# Fitting a nanobody to a LuxR-related regulator

How do you grip a surface where greasy side chains lie among charged ones? Covering the first can be favorable, but burying the second without a partner is costly. This is the problem posed by a largely helical site on a LuxR C-terminal-related transcriptional regulator from Bacillaceae.

Target sequence: MKTFHDIENALRDYNWMVKEIQRLREELGIVNVSMTAKYGIESTLPKGNGTSNPVENEVISRERKQKTLNKFEKKVKFIEEHSVCIEDDRELTVLNCMLDGMSIVSISQHMGFSERKVYSIKDEIVNKMKKNAGNAEFAGIAG

Starting nanobody: QVQLQESGGGLVQAGGSLRLSCAASGNLAIFYEMGWYRQAPGKEREFVAAITNGGSTNYADSVKGRFTISRDNAKNTVYLQMNSLKPEDTAVYYCASILSDYWGQGTQVTVSS

Modelled complex:
Amino acid sequence: MKTFHDIENALRDYNWMVKEIQRLREELGIVNVSMTAKYGIESTLPKGNGTSNPVENEVISRERKQKTLNKFEKKVKFIEEHSVCIEDDRELTVLNCMLDGMSIVSISQHMGFSERKVYSIKDEIVNKMKKNAGNAEFAGIAG
Amino acid sequence: QVQLQESGGGLVQAGGSLRLSCAASGNLAIFYEMGWYRQAPGKEREFVAAITNGGSTNYADSVKGRFTISRDNAKNTVYLQMNSLKPEDTAVYYCASILSDYWGQGTQVTVSS
């Protein structure tokens, strides 16, 4: 998540990514939000049972799902950690609408702004998040 | 920086009710999944309840049917309604953003027998 486009895409994809995270957690048997799940999500897989399936095939399938889950969780975590810098009321409204899965057209109708104005606000949100992420790396300013 | 601040804890008789609030200092709507955890003295912190932006909820078995989690993104607040309280519910209750790992300071709930 280092470029303007990466952040922009993550915001556009947020609504469906969080739903997919929930689905993948269910498929992997991850016990949602237990104290131990926080420290060892992979280690909290129920005793299972490879009794009916070849263990090797289950391991490969589980690894692919876990890799996808980790990718989406990192993107969602990035949004949650770096959008906290957004404080302007118009920017907050546009941000929240995007996280709800609204298109730019729908947001413009909701707010009574032109689409051009909504795009400009979205660009400012993305720029602020990018700057916040750079500052959070502290040594990343060493550039 | 998001700050989470719990309130509404206190002393209550068994069978009673309390409503906990968790105020976010910023935009709560950005946090997909919010939750409540609790920690009794000498015990590990344990999950109590969670709620997603879509309204899906999950509860620990020990509190199902007695506790209700809700969130109001417009007020930047998460709630935990605790009914039919038991002495074993006595703990410090913490609010958390589950995916990004922000935590509040905790609020004490004490249920007297």
């Amino acid at each position: 998540m280092k470029t303007f486009h990466d952040i922009e895409n993550a915001l556009r994809d947020y609504n469906w990514m969080v739903k997919e995270i929930q689905r993948l957690r269910e498929e992997l048997g991850i016990v949602n939000v237990s104290m131990t799940a926080k420290y060892g999500i992979e280690s909290t897989l129920p005793k299972g049972n490879g009794t009916s399936n070849p263990v090797e095939n289950e391991v490969i399938s589980r690894e692919r799902k876990q890799k996808t889950l980790n990718k989406f969780e990192k993107k969602v975590k990035f949004i949650e950690e770096h959008s906290v810098c957004i404080e302007d009321d118009r920017e907050l409204t546009v941000l929240n609408c995007m996280l709800d899965g609204m298109s730019i057209v729908s947001i413009s109708q909701h707010m009574g702004f032109s689409e051009r104005k909504v795009y400009s606000i979205k660009d400012e949100i993305v720029n602020k998040m990018k700057k916040n992420a750079g500052n959070a790396e502290f040594a990343g300013i060493a550039g | 920086q998001v700050q989470l601040q719990e309130s509404g804890g206190g002393l209550v008789q068994a069978g009673g009710s309390l409503r906990l609030s968790c105020a976010a200092s910023g935009n709560l709507a950005i946090f997909y999944e919010m939750g409540w955890y609790r920690q009794a003295p000498g015990k590990e912190r344990e999950f109590v309840a969670a709620i997603t932006n879509g309204g899906s909820t999950n509860y620990a078995d020990s509190v199902k049917g007695r506790f209700t989690i809700s969130r109001d993104n417009a007020k930047n607040t998460v709630y935990l309604q605790m009914n039919s309280l038991k002495p074993e519910d006595t703990a410090v209750y913490y609010c958390a953003s589950i995916l990004s790992d922000y935590w509040g300071q905790g609020t004490q709930v004490t249920v007297s027998s």

All structures and binding outcomes here are computer predictions, not measurements. Numbering is sequential along each chain and follows no antibody scheme.

Of the binder's loops (CDR1, CDR2 and CDR3), the first and third make most of the starting contacts. Binder Tyr32 and Ser100 hydrogen-bond to target Glu80, and binder Glu33 forms a salt bridge with target Arg25. Each variant applies swaps to the baseline, the best binder design so far.

## Ser56Arg/Leu99Thr

Q: What do arginine in CDR2 and threonine in CDR3 do?

A: The variant ranks far lower. Ser56 grazed target Gln22, whereas Arg56 lies against target Asp100. Position 99 leaves target Val76 for Val18, Arg25 and Glu80. The binder adopts another pose, and neither swap can be blamed alone.

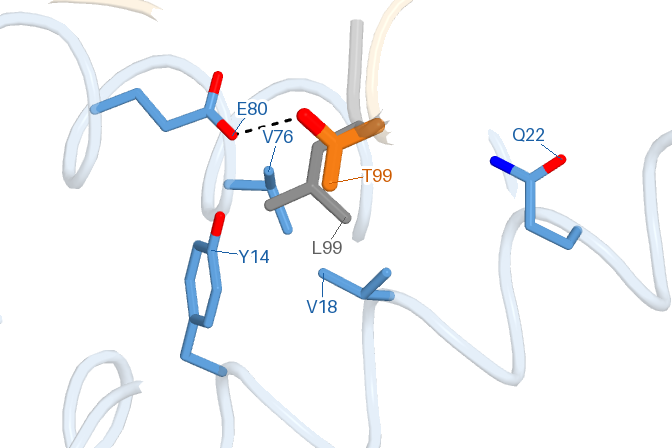
Leu99Thr near target Val18, Val76 and Glu80, with the old binder overlaid on the new pose (old side chain gray, new orange, target blue). Dashes in these pictures mark polar contacts in a single prediction; a bond that most other predictions lack is treated as absent in the text.

## Ser56Ile

Q: How does isoleucine fare at that CDR2 position?

A: It ranks higher and enters the baseline. Ile56 rests against target Gln22, which serine only brushed, and binder Leu99 gains contact with target Glu73. A larger nonpolar side chain probably covers glutamine's methylene groups better.

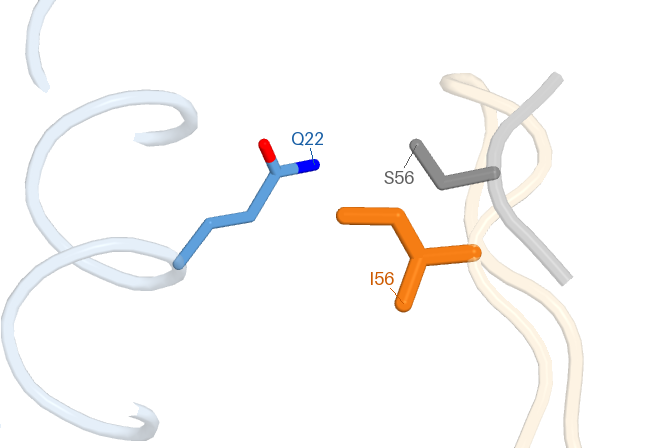
Ser56Ile beside target Gln22.

## Asn53Ile/Leu99Asp

Q: What if CDR2 gains another isoleucine and CDR3 an acid?

A: This pair ranks far lower, with no reliable pose. Asn53 skimmed target Tyr14, while binder Leu99 lay against target Glu73 and Val76. Aspartate may be repelled by that glutamate, though either swap could be responsible.

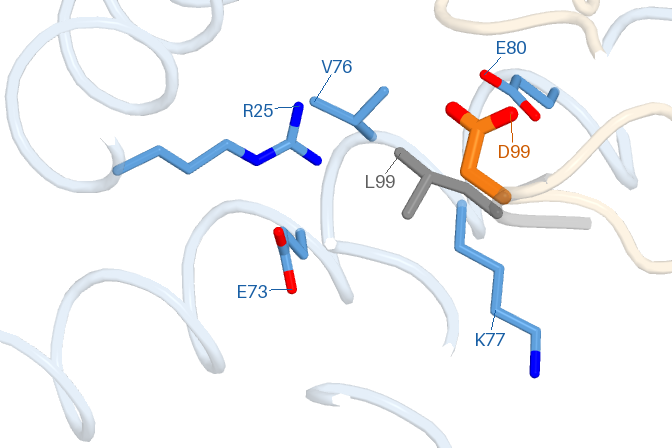
Leu99Asp overlaid on the earlier pose, near target Glu73, Val76 and Glu80.

## Asn27Phe/Leu99Lys

Q: And a ring in CDR1 with a base in CDR3?

A: The design ranks far lower and cannot be placed confidently. Phenylalanine cannot keep Asn27's hydrogen bond to target Asn96, and lysine puts a charge where leucine covered target Val76. Both are plausible costs.

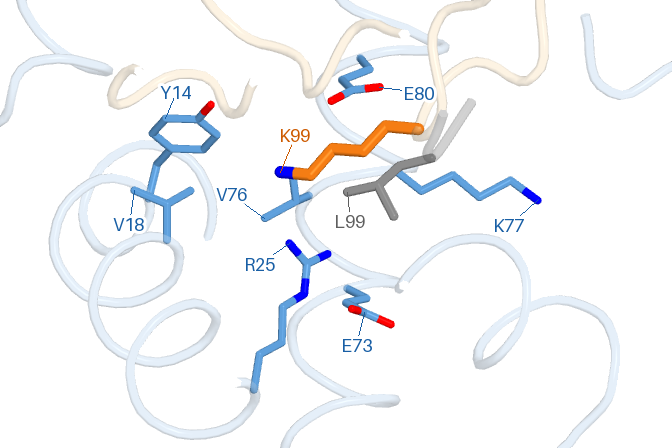
Leu99Lys overlaid on the earlier pose, near target Glu73, Val76 and Lys77.

## Asn53Met

Q: Does methionine suit this CDR2 position?

A: It ranks far lower. Met53 presses against target Tyr14, which asparagine hardly reached, and the binder's framework Tyr37 meets target Tyr39. These added contacts do not explain the drop.

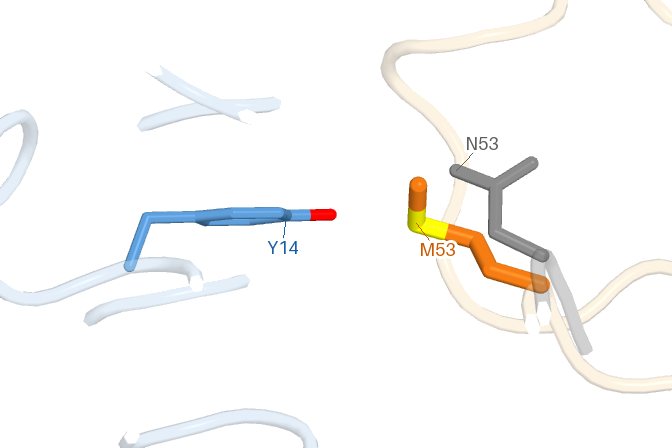
Asn53Met beside target Tyr14.

## Ile98Leu

Q: What comes of moving a methyl branch in CDR3?

A: The variant ranks lower. Ile98 grazes target Val33 and Ser34, leucine grazes only Val33, and binder Tyr32 picks up target Ile21. Such small shifts leave the cause unclear.

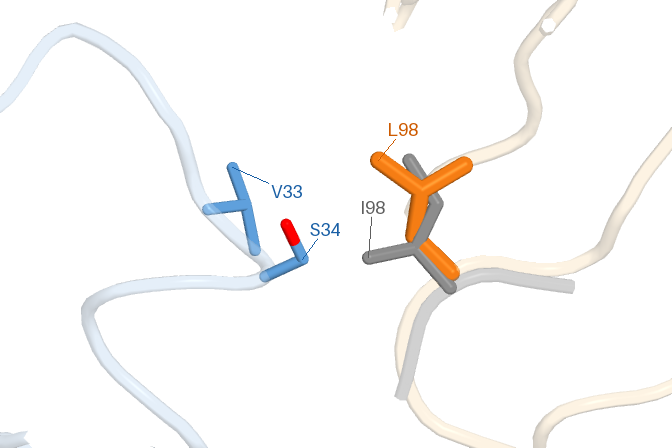
Ile98Leu near target Val33 and Ser34.

## Phe31His/Tyr32Ser

Q: How do smaller, more polar side chains perform in CDR1?

A: They rank far lower. Position 31 moves from target Glu80 to target Tyr14, Leu99 and Asp100. Ser32 still hydrogen-bonds to target Glu80 but lacks tyrosine's contacts with Val18 and Gln22, and binder Ile30 loses target Val84. The lost packing may outweigh the new contacts.

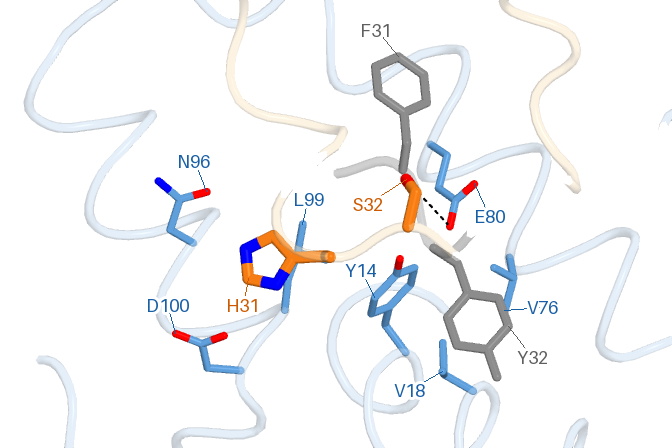
Phe31His/Tyr32Ser among target Tyr14, Val18, Glu80 and Asp100.

## Asp101Arg

Q: What does reversing a CDR3 charge do?

A: The result ranks far lower. Aspartate had no stable contact, and arginine merely brushes target Ala37 and Glu73. Meanwhile binder Ile56 loses target Gln22 and binder Leu99 loses target Glu73, suggesting that the long side chain disturbs the fit.

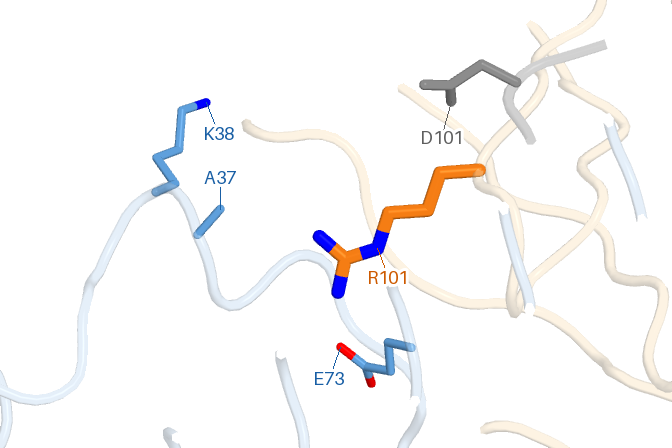
Asp101Arg near target Ala37, Lys38 and Glu73.

## Leu99Phe/Asp101Tyr

Q: What about two new rings in CDR3?

A: Together they rank lower. Phe99 keeps target Val76 and trades Glu73 for Val18, Ile21 and Arg25. Previously unengaged, position 101 now meets target Met35 and Lys77, but binder Ile56 loses target Gln22. Accommodating both rings may shift the binder unfavorably.

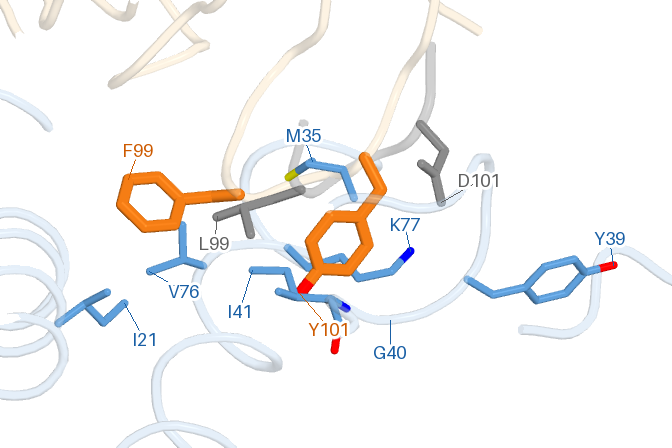
Leu99Phe/Asp101Tyr among target Ile21, Met35, Val76 and Lys77.

## Ser100Lys/Tyr102Leu

Q: How does CDR3 take a lysine and a leucine?

A: This variant ranks far lower, and its placement is uncertain. Ser100 hydrogen-bonded to target Glu80, while Tyr102 only skimmed target Glu81 and Val84. Lysine's charge complements those glutamates, but it may be too long for serine's spot.

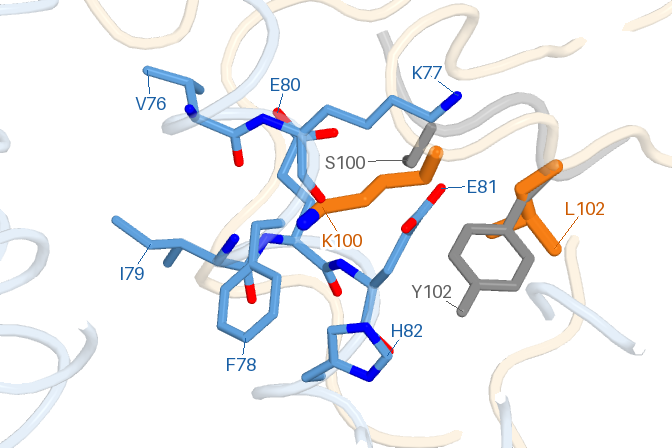
Ser100Lys/Tyr102Leu overlaid on the earlier pose, near target Lys77, Glu80 and Glu81.

## Leu99Phe/Ser100Val

Q: What happens with phenylalanine and valine side by side in CDR3?

A: The pair ranks higher, and both swaps are kept. Phe99 retains target Glu73 and Val76 and adds Ile21, Arg25 and Glu80. Val100 gives up serine's hydrogen bond but lies against target Glu80 and Glu81. Target Gln22 now packs with binder Tyr32 instead of Ile56. Broader coverage of the helices, including the carbon stems of charged residues, probably helps.

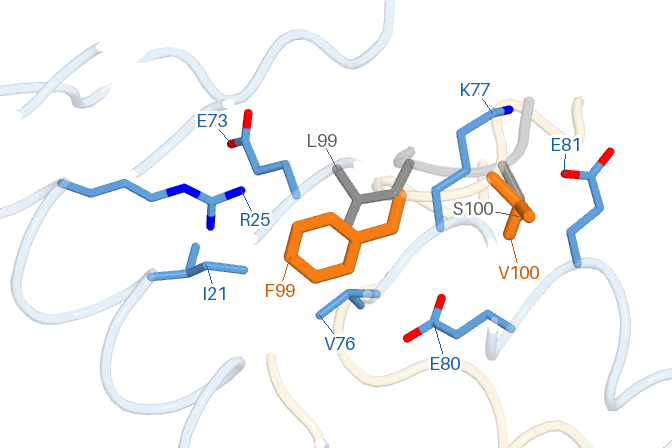
Leu99Phe/Ser100Val among target Ile21, Arg25, Val76, Glu80 and Glu81.

## Tyr32Phe/Phe99Leu

Q: Suppose CDR1 sheds a hydroxyl while CDR3 returns to leucine?

A: That ranks lower. Phe32 adds target Ile21 and Val76 to tyrosine's contacts, and binder Thr52 and Ile56 engage target Gln22. However, position 99 loses target Ile21 and Arg25, and binder Asp101 loses target Met35. The missing CDR3 ring is a plausible cause, though it is not isolated.

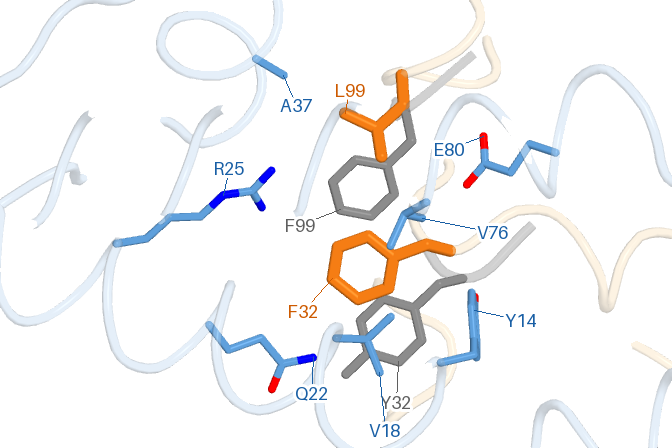
Tyr32Phe/Phe99Leu among target Val18, Gln22, Arg25 and Val76.

## Asp101Gly/Tyr102Asn

Q: What follows from trimming the side chains that end CDR3?

A: The variant ranks higher and becomes the baseline. Asp101 touched target Met35 and Tyr102 grazed target Glu81 and Val84, whereas neither replacement makes a lasting contact. Binder Val100 gains a backbone hydrogen bond to target Lys77, so the trimmed loop may settle more comfortably.

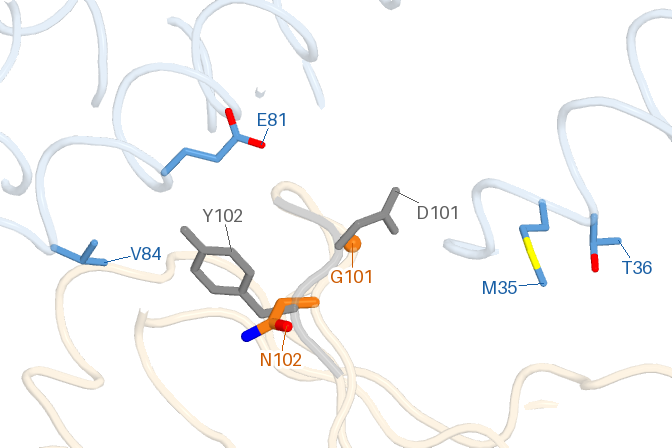
Asp101Gly/Tyr102Asn near target Met35, Glu81 and Val84.

## Val100His

Q: How does histidine compare with valine in CDR3?

A: It ranks far lower, yielding no dependable pose. Valine sat against target Glu80 and Glu81 with its backbone bonded to Lys77. An imidazole ring is probably too bulky so close to the helix.

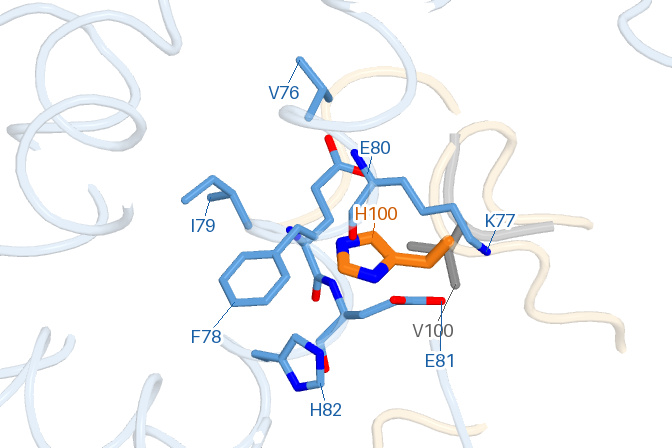
Val100His overlaid on the earlier pose, near target Lys77, Glu80 and Glu81.

## Phe31Val/Glu33Asn/Val100Glu

Q: What if CDR1 takes valine and asparagine, and CDR3 glutamate?

A: The trio ranks far lower, without a convincing pose. It removes the ring covering target Glu80 and Val84, deletes the salt bridge to target Arg25, and puts an acid where valine met target Glu80 and Glu81. Any of these could contribute.

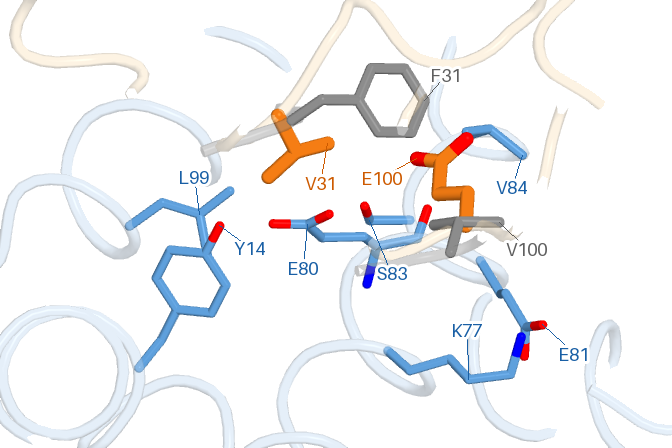
Phe31Val and Val100Glu overlaid on the earlier pose, near target Glu80, Glu81 and Val84.

## Tyr32Ser/Phe99Gly

Q: How do small residues fare at these CDR1 and CDR3 positions?

A: They rank far lower, and no clear pose emerges. Tyr32 covered target Val18 and Gln22, and Phe99 covered target Ile21, Glu73, Val76 and Glu80. Removing both rings likely hollows out the interface.

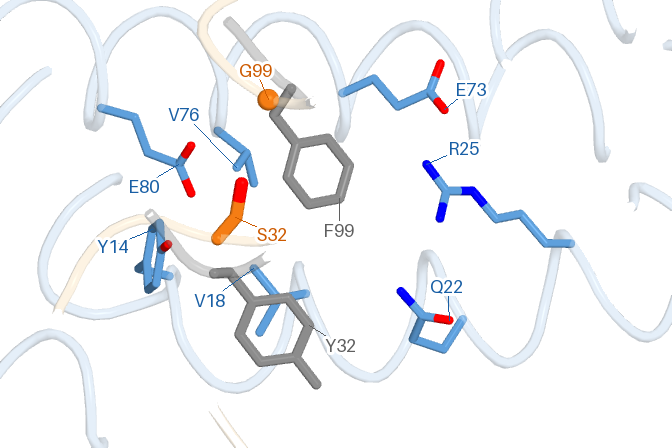
Tyr32Ser/Phe99Gly overlaid on the earlier pose, near target Val18, Gln22, Val76 and Glu80.

## Ala29Val/Tyr32Phe/Gly54Asp

Q: What does a greasier CDR1 do alongside an acid in CDR2?

A: This combination ranks higher and is carried forward. Ala29 grazed target Asn96, but Val29 has no steady contact, nor does position 54 before or after. Phe32 rests on target Glu80, leaving Val18 and Gln22.

Elsewhere, binder Asn27 hydrogen-bonds to the backbone of target Ile86, and binder Leu28 meets target Leu95 and Asn96. Binder Val2 loses target Val84, and binder Ile30 loses target Tyr14 and Glu80. The gain may come from CDR1 reseating, with no single swap taking the credit.

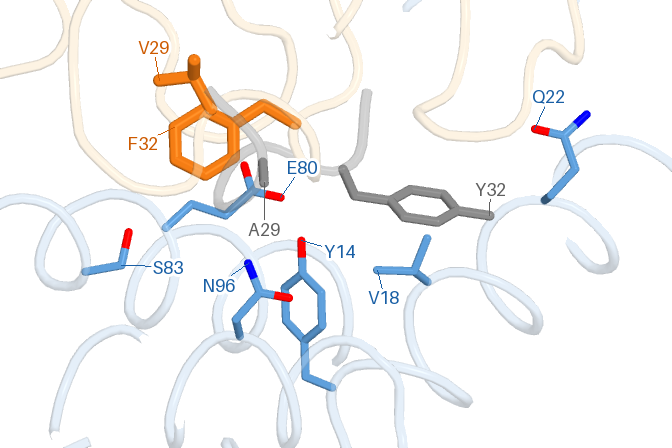
Ala29Val and Tyr32Phe among target Tyr14, Gln22, Glu80 and Asn96.

## What this target asks of a binder

The best design carries Ala29Val/Tyr32Phe/Gly54Asp/Ser56Ile/Leu99Phe/Ser100Val/Asp101Gly/Tyr102Asn. It ranks far higher than the start, with a confidently predicted interface.

Final sequence: QVQLQESGGGLVQAGGSLRLSCAASGNLVIFFEMGWYRQAPGKEREFVAAITNDGITNYADSVKGRFTISRDNAKNTVYLQMNSLKPEDTAVYYCASIFVGNWGQGTQVTVSS

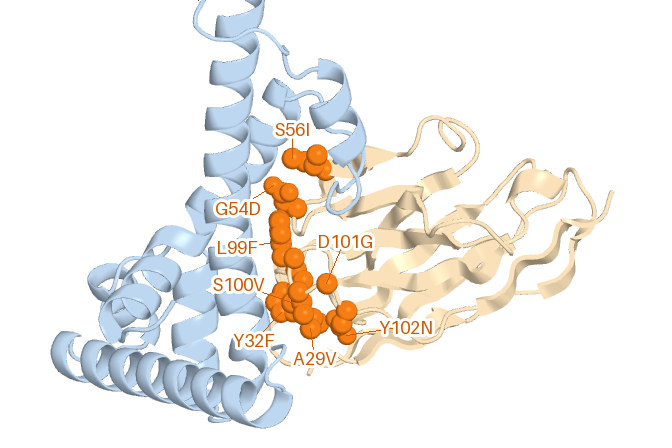
The final complex, with the target pale blue, the binder pale orange and side chains that differ from the start as orange spheres.

The predictions favor a nonpolar CDR3, with Ile98 on target Val33, Phe99 spanning target Ile21 and Val76, and compact Val100 against target Glu80 and Glu81, followed by small residues. In CDR1, they favor a hydrogen-bonding Asn27, nonpolar Leu28 and Phe31 around target Leu99, a ring at 32, and acidic Glu33 facing target Arg25. In CDR2, nonpolar Ile56 helps even as a lone swap.

They disfavor methionine at binder position 53, leucine at 98, histidine at 100 and arginine at 101, each tested alone. Combined swaps also argue, less directly, against serine at 32, glycine or polar and charged residues at 99, and charges at 100. Overall, the modelled interface favors well-fitted nonpolar side chains over extra positive charge, despite the site's many acids.